# Reviewing a nanobody against a DUF3795 domain

The target, a DUF3795 domain-containing protein from Bacillota, presents a chemically mixed site. Acidic and basic side chains lie among nonpolar ones on its helices and loops, so a nanobody must cover the nonpolar surface without stranding charges. All structures and binding effects here come from computation, and none has been measured.

Target sequence: MTVMKEILSKCGFRCDLCPAYSENITCDEDKKAVSEGWKRLFGFEIPPEEIECVGCHNKGNHPDNGCPVRPCAVERNIENCGFCDNFECDALKTRTGFLDDYLKKRSVDISTADYERYIVPYESRERMKSIKSKNELDNNLK

Starting nanobody: QVQLVESGGGLVQPGRSLRLSCAASGYNLSNFRKAWYRQAPGKQRELVASIRSDDFIVYADSVKGRFTISRDNGKNTVYLQMNSLKPEDTAVYYCNVGYGEYWGQGTQVTVSS

The two are predicted to dock like this:
């Protein structure tokens, strides 16, 4: 039994939970399932061969090559947007907009399977609010 | 250190109700996602209900219409109101805060005649 440690992208995605993350891909059927799931939920048109993601900390394939957050966070030398003074800036909103739009337009009647597989990994705004709150508390204690 | 303490479990007859509480200490968890999971003997832990800080809620199909998740940020507490309980709801119920970061010790719910 192998337990993968938490891996946080620059924008707060949980790569360890993401079905597209390379460590979570074991066969071509996994790539097809993610491609189909992303299309069903978000309308993405990403073919199976482009699904596998190496994460923000490695060079290689990232299904969203146009991400504005990764280069910004790297330039600022911050671990993730939860450590940024400009939290919830336009770049972060752009990166997370697909999920925000989905959650606003949908009823709350999503299955727990779809929620855990295709929503939870990308709930970065909720996650980043928690990180930002913790970082502000720690700074006040210093 | 964050500590989560579940309460409200017990043995009840089918059709009755229980209210689970999960009280958090150590941090103000108002901005955290909160969830209830359950695990029956020999089964995998499954998501029962979750609530985000913006009140987006998800329920397992098996509990929709019977269970209600809610929170009280002032008391740093999340609740699970469980109505019309069935024997298949028998499990240890766990409070989760965040996305796997903080877990309670669990509280047993047993539904049996």
């Amino acid at each position: 039994m192998t337990v993968m440690k938490e891996i946080l992208s620059k924008c707060g995605f949980r790569c360890d939970l993401c079905p597209a993350y390379s460590e979570n891909i074991t066969c071509d059927e996994d790539k097809k399932a993610v491609s189909e799931g992303w299309k069903r939920l978000f309308g993405f048109e990403i073919p199976p061969e482009e699904i596998e993601c190496v994460g923000c900390h490695n060079k290689g394939n990232h299904p969203d090559n146009g991400c504005p957050v990764r280069p910004c966070a790297v330039e600022r030398n911050i671990e993730n947007c939860g450590f940024c003074d400009n939290f919830e800036c336009d770049a972060l909103k752009t990166r997370t907009g697909f999920l925000d739009d989905y959650l606003k337009k949908r009823s709350v009647d999503i299955s727990t399977a779809d929620y855990e597989r295709y929503i939870v990994p990308y709930e970065s705004r909720e996650r980043m609010k928690s990180i930002k709150s913790k970082n502000e508390l720690d700074n006040n204690l210093k | 250190q964050v500590q989560l303490v579940e309460s409200g479990g017990g043995l009840v007859q089918p059709g009755r109700s229980l209210r689970l509480s999960c009280a958090a200490s150590g941090y103000n968890l108002s901005n955290f996602r909160k969830a209830w999971y359950r695990q029956a003997p020999g089964k995998q832990r499954e998501l029962v209900a979750s609530i985000r800080s913006d009140d987006f809620i998800v329920y397992a199909d098996s509990v929709k219409g019977r269970f209600t998740i809610s929170r009280d940020n002032g008391k740093n507490t999340v609740y699970l109101q469980m109505n019309s309980l069935k024997p298949e709801d028998t499990a240890v119920y766990y409070c989760n805060v965040g996305y796997g970061e903080y877990w309670g010790q669990g509280t047993q719910v047993t539904v049996s005649s």

Numbering runs sequentially along each chain, not by an antibody scheme. Mutations are always in the binder, and each candidate is compared with the baseline, the best design so far.

## Candidate 1

F56→G + V58→I sharply decreases predicted affinity, and the baseline stays. In the starting design, these CDR2 residues cover target L103, I110, T112 and Y115. The candidate has no reliable pose, but removing an entire aromatic ring probably costs more than adding one carbon.

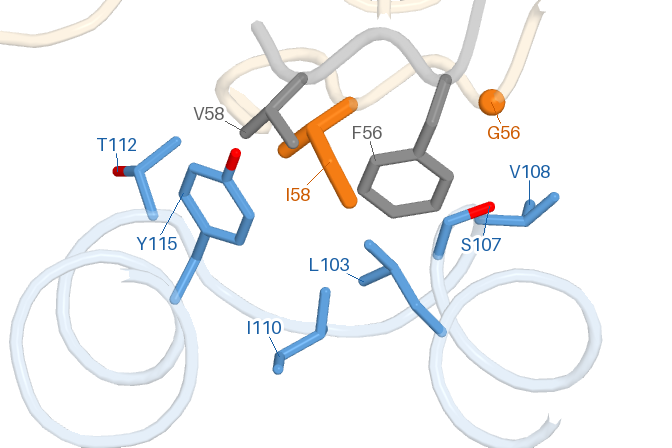
F56→G + V58→I near target L103, I110, T112 and Y115, with old side chains gray, new ones orange and target residues blue. Each close-up shows one of several predicted models, with close polar atoms joined by dashes; a bond that most other predictions lack is treated as absent in the text.

## Candidate 2

D54→R + V58→K is expected to be a much weaker binder and is dropped. Binder D54 has no stable contact to lose, whereas V58 rests against target I110, T112 and Y115. No dependable pose emerges; burying lysine's charge there is a plausible cause.

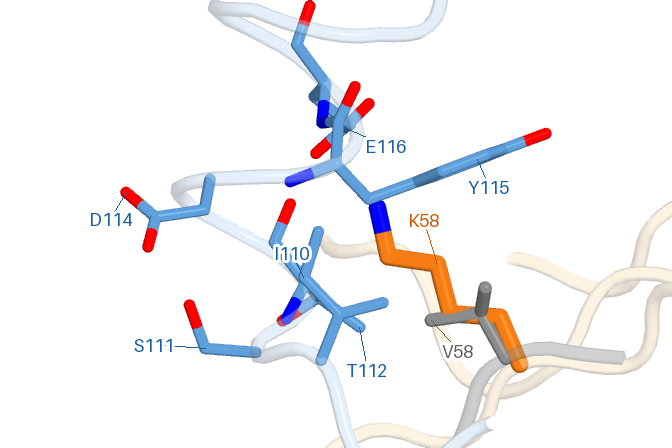
V58→K overlaid on the baseline pose, near target I110, T112 and Y115.

## Candidate 3

With N31→D + R52→N, predicted affinity decreases steeply, so neither is kept. N31 in CDR1 only grazes target E126 and K129, but R52 in CDR2 forms a salt bridge with target E123. The new pose is uncertain, though trading a positive charge for a negative one seems ill suited to these glutamates.

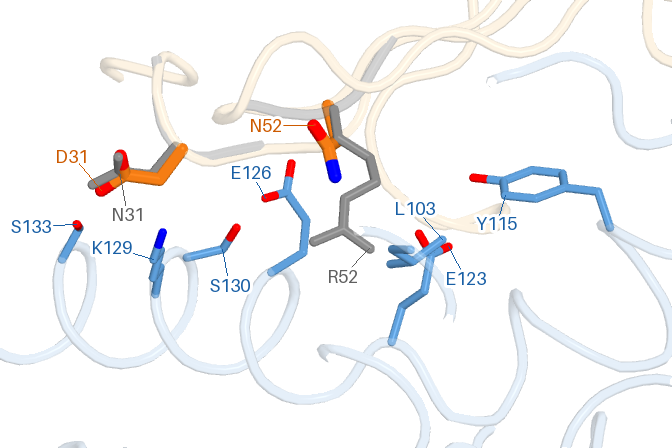
N31→D + R52→N overlaid on the baseline pose, near target E123, E126 and K129.

## Candidate 4

N31→D + F32→E gives a weaker predicted binder, leaving the baseline unchanged. Binder F32 lies against target S130, while its replacement finds no lasting partner and D31 merely brushes target E126. Two new acids near that glutamate may be repelled.

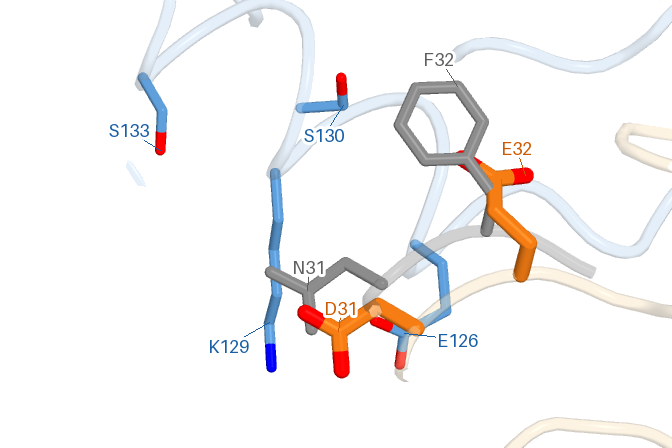
N31→D + F32→E near target E126, K129 and S130.

## Candidate 5

R33→P + V58→I increases predicted affinity and becomes the baseline. Proline in CDR1 gives up arginine's hydrogen bonds to target Y115 and E126, while I58 keeps valine's partners. The pose shifts, bringing binder N31 and F32 against target E126 and giving R52 a second salt bridge, to target D100. The gain may come from this repositioning.

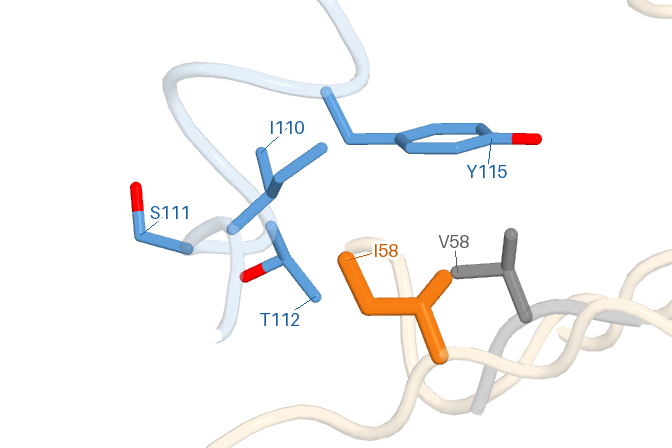
V58→I near target I110, T112 and Y115.

## Candidate 6

I58→V + E101→D is expected to be a stronger binder, and both mutations carry forward. The restored valine loses target I110, which binder F56 picks up. In CDR3, D101 remains near the like charge of target E6 but gains a salt bridge to R127, suggesting that the shorter acid is better placed.

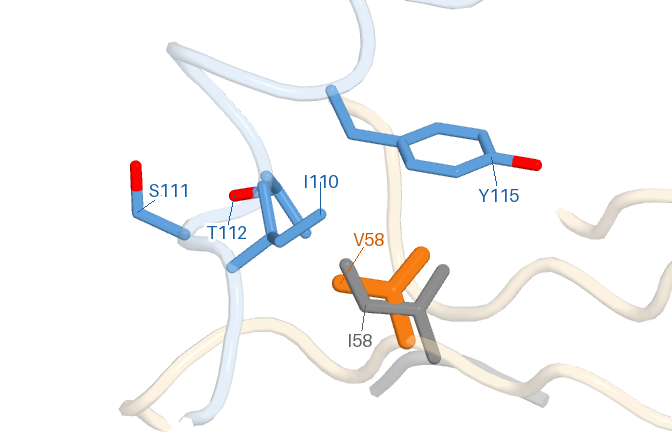
I58→V near target I110, T112 and Y115.

## Candidate 7

N31→I + V58→R brings a large decrease in predicted affinity and is discarded. In the baseline, N31 touches target E126 and V58 touches T112 and Y115. As with lysine at 58, no reliable pose results, hinting that this spot cannot house a long, charged side chain.

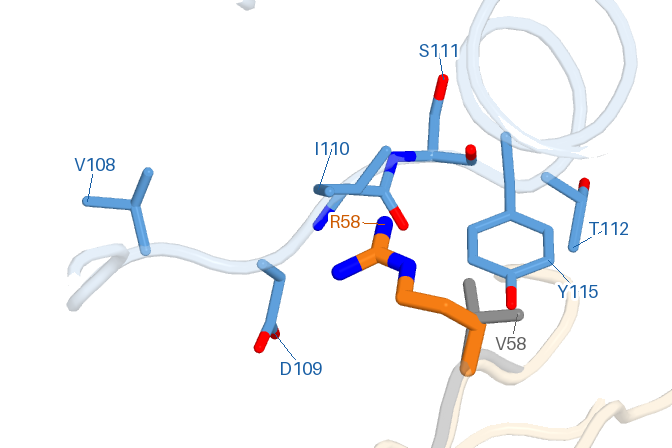
V58→R overlaid on the baseline pose, near target I110, T112 and Y115.

## Candidate 8

N31→D + F32→S + R52→N + D101→E is expected to bind far more weakly, so the baseline holds. Both CDR1 positions loosen from target E126. N52 loses arginine's salt bridges to target D100 and E123, and E101 loses the one to R127. These charge pairs probably matter, though their separate costs are unknown.

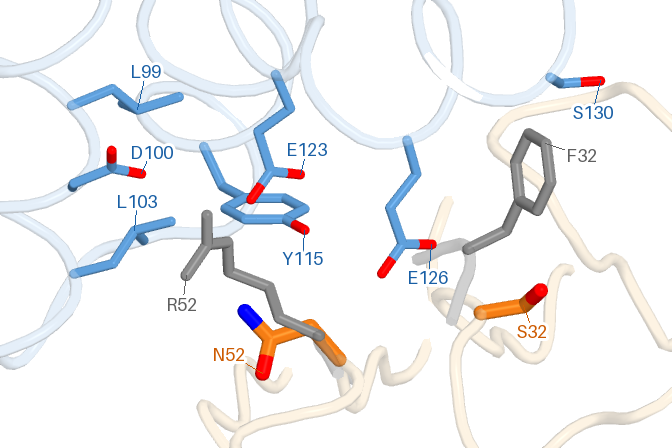
R52→N + F32→S near target D100, L103, E123 and E126.

## Candidate 9

With Y27→Q + F32→S + I57→L + G100→H, predicted affinity increases, and all four enter the baseline. Glycine in CDR3 only skims target R14, whereas histidine lies against L17 and hydrogen-bonds to E116, a mixed surface suited to a polar ring. Binder Q27 turns a glancing contact with target S130 into a hydrogen bond. S32 retreats from target E126, and position 57 stays clear of the target.

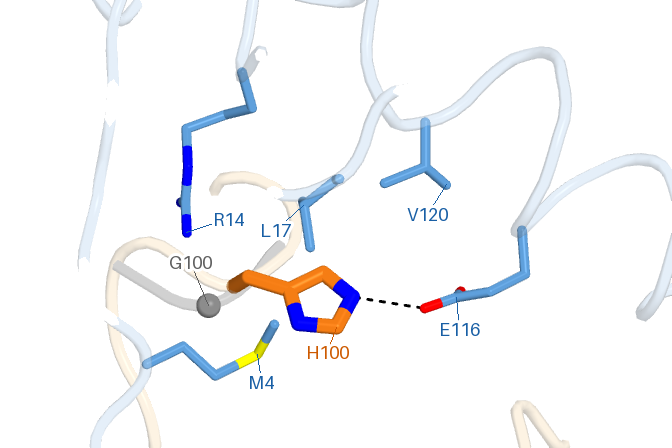
G100→H near target R14, L17 and E116.

## Candidate 10

Q27→Y + H100→G greatly decreases predicted affinity and is not adopted. These reversions erase the contacts with target S130, L17 and E116 made by the two side chains. The pair matters in this baseline, but the loss cannot be divided between them.

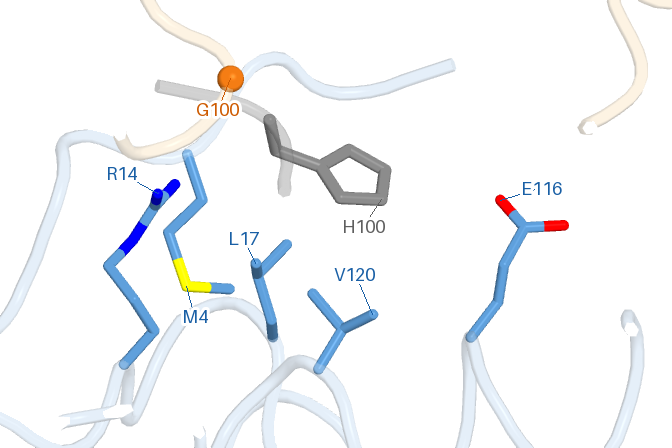
H100→G near target R14, L17 and E116.

## Candidate 11

Q27→Y + R52→N yields a much weaker expected binder and is set aside. Tyrosine again forfeits the hydrogen bond to target S130. Asparagine, short and neutral, loses the salt bridges to target D100 and E123 and hardly reaches L103. Every R52→N candidate fares badly, although always alongside other mutations.

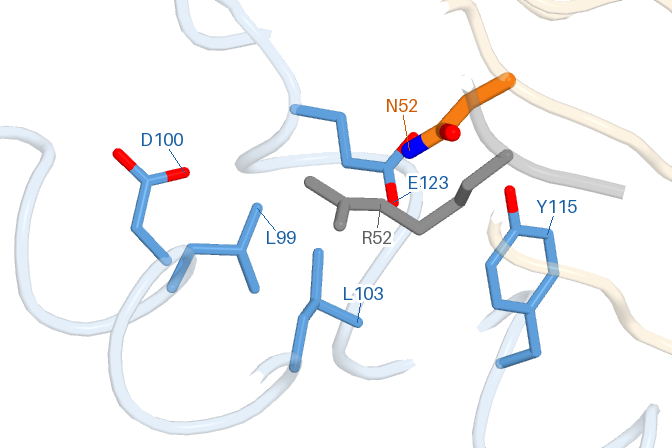
R52→N near target D100, L103 and E123.

## Candidate 12

For F56→Y + D101→Q, predicted affinity decreases sharply, and the baseline stands. Binder F56 covers target L103, I110 and Y115, but tyrosine keeps only L103, perhaps because its hydroxyl suits the patch poorly. Neutral glutamine loses the salt bridges that D101 now makes with both target R14 and R127.

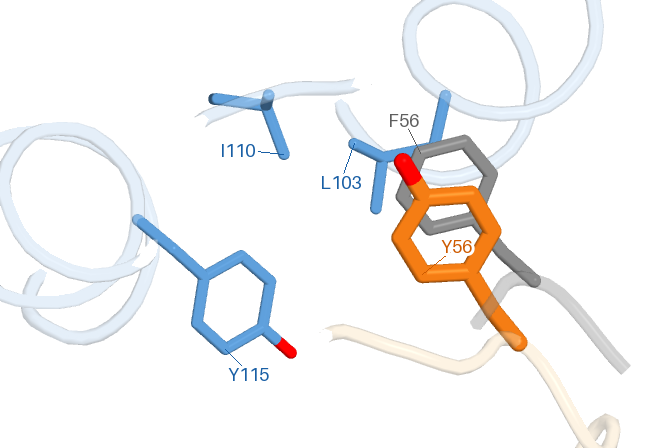
F56→Y near target L103, I110 and Y115.

## Candidate 13

P33→H + Y59→L is expected to be a stronger binder and takes over as the baseline. Proline rests on target E123; histidine instead packs against and hydrogen-bonds to Y115, and makes a backbone hydrogen bond with E126. Position 59 in CDR2 only grazes target T112 either way, making histidine the likelier contributor.

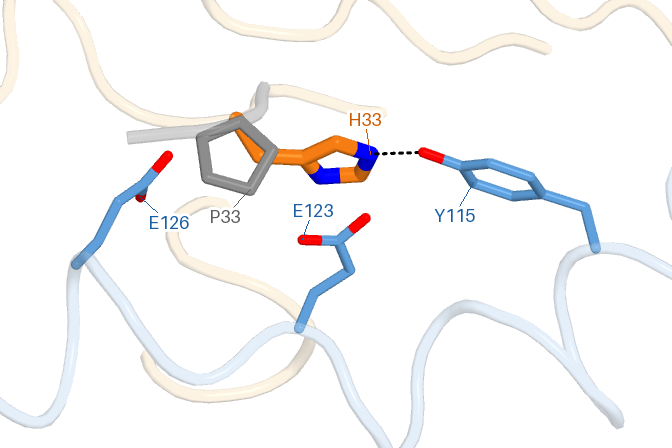
P33→H near target Y115, E123 and E126.

## Candidate 14

L59→S + Y99→V decreases predicted affinity, so neither carries forward. Y99 in CDR3 spans target V120, E123 and E126, and the smaller valine no longer reaches E126. Binder H33 also loses its bond to that residue. Position 59 stays peripheral, so reduced coverage may explain the decline.

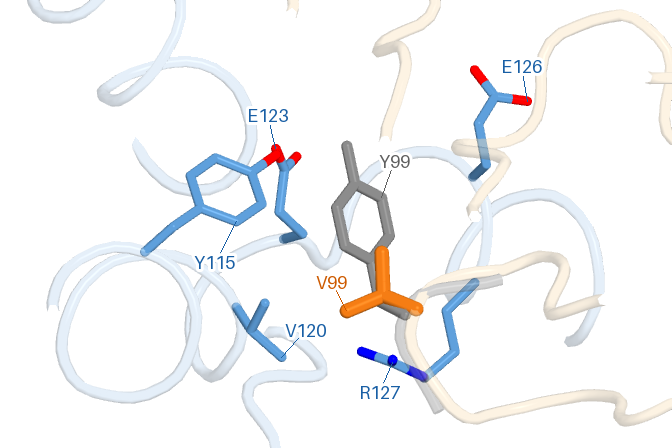
Y99→V near target V120, E123 and E126.

## Candidate 15

L59→F + Y99→W is expected to be a weaker binder and is passed over. Tryptophan keeps tyrosine's contacts, adding packing against target Y115 and a hydrogen bond to E126, while F59 still just brushes T112. Binder G98 loses its backbone bond to target R127, but the contacts do not clearly explain the result.

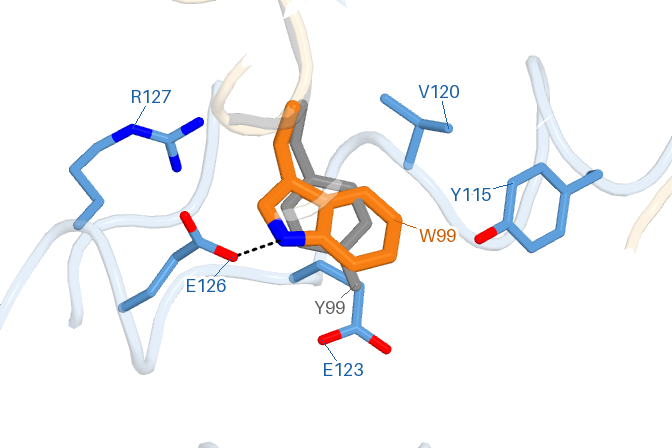
Y99→W near target Y115, V120, E126 and R127.

## Candidate 16

With S53→K + D101→W, predicted affinity decreases greatly, and the baseline remains. S53 in CDR2 has no regular partner, whereas D101 pairs with target R14 and R127. The pose is unresolved, but a bulky neutral ring cannot replace those salt bridges.

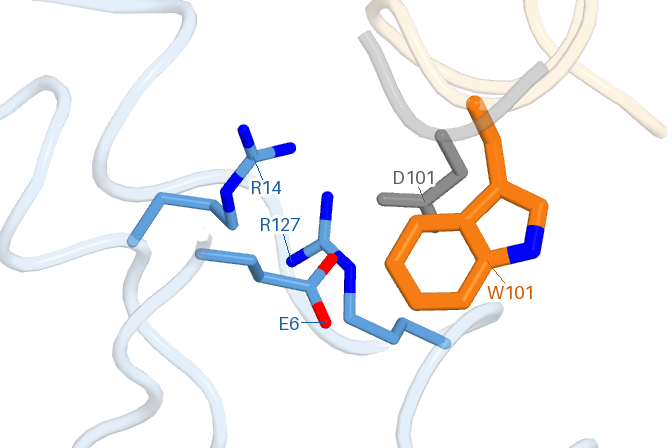
D101→W near target E6, R14 and R127.

## Candidate 17

S32→T + F56→Y + D101→Y + Y102→K makes a weaker predicted binder and is not retained. Binder Y56 exchanges target I110 for K104, and Y101 loses both arginine salt bridges. Positions 32 and 102 remain marginal. A new bridge from binder D54 to target K104 apparently fails to compensate.

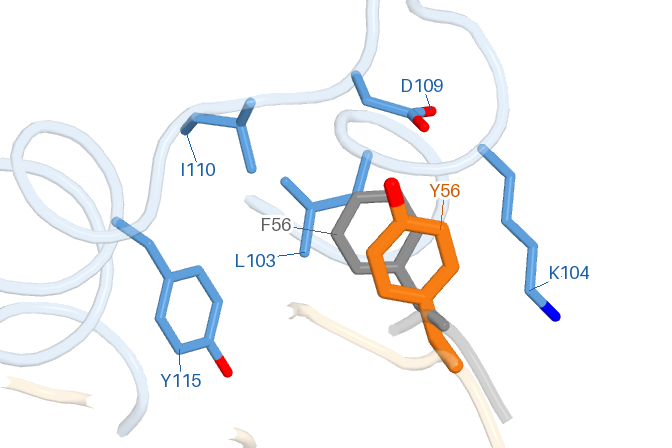
F56→Y near target L103, K104 and I110.

## Candidate 18

Y99→L + D101→R decreases predicted affinity, and the baseline is kept. Like valine, leucine at 99 misses target E126. Binder R101 turns the like-charge clash with target E6 into a salt bridge but gives up R14 and R127, seemingly a poor trade.

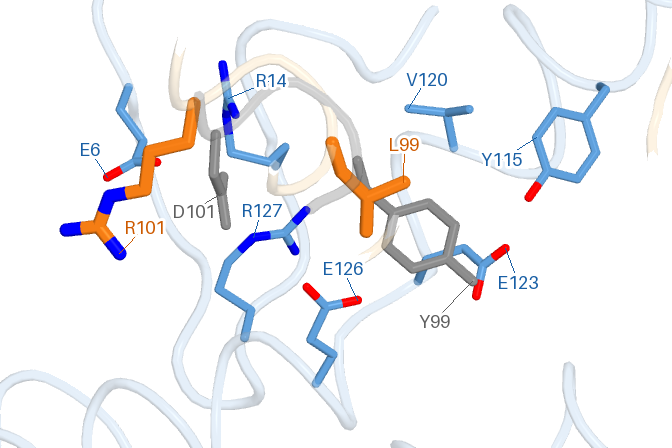
Y99→L + D101→R near target E6, R14, E126 and R127.

## What this target wants

Candidate 13 is the best design, with a confidently modelled interface and far higher predicted affinity than the start. It carries Y27→Q + F32→S + R33→H + I57→L + Y59→L + G100→H + E101→D.

Final nanobody: QVQLVESGGGLVQPGRSLRLSCAASGQNLSNSHKAWYRQAPGKQRELVASIRSDDFLVLADSVKGRFTISRDNGKNTVYLQMNSLKPEDTAVYYCNVGYHDYWGQGTQVTVSS

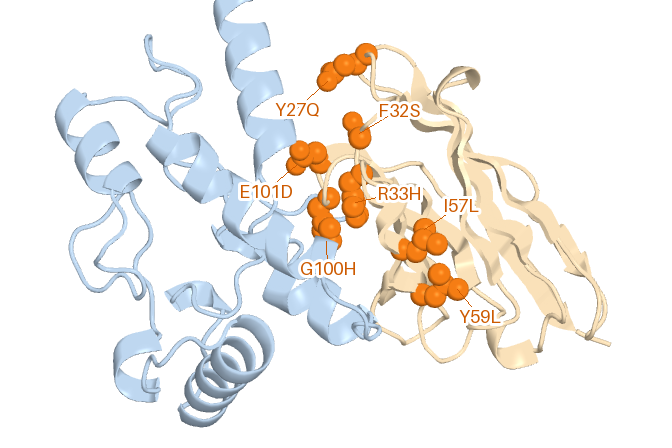
The final complex, with the target pale blue, the binder pale orange and side chains that differ from the start as orange spheres.

Every candidate combines mutations, so preferences at single positions are inferences. The predictions favor two charged anchors on the binder: arginine at 52 for target D100 and E123, and a short acid at 101 for target R14 and R127, even with E6 nearby.

They also favor nonpolar F56 and V58 over target L103, I110, T112 and Y115, and tyrosine at 99 across target V120, E123 and E126. Histidines at 33 and 100 combine packing with hydrogen bonding, the first at target Y115 and the second at L17 and E116. Glutamine at 27 accompanies better predictions, though its bond to target S130 does not persist in the final model. Framework residues Y37, L47 and K64, never varied, engage target E116, T112 and Y115, and D109, respectively.

The predictions argue against removing either charged anchor, placing a positive charge at 58, using glycine or tyrosine at 56, returning 100 to glycine, or adding acids at 31 and 32. At 99, neither smaller aliphatic residues nor tryptophan, despite its extra contacts, appears in an improved design.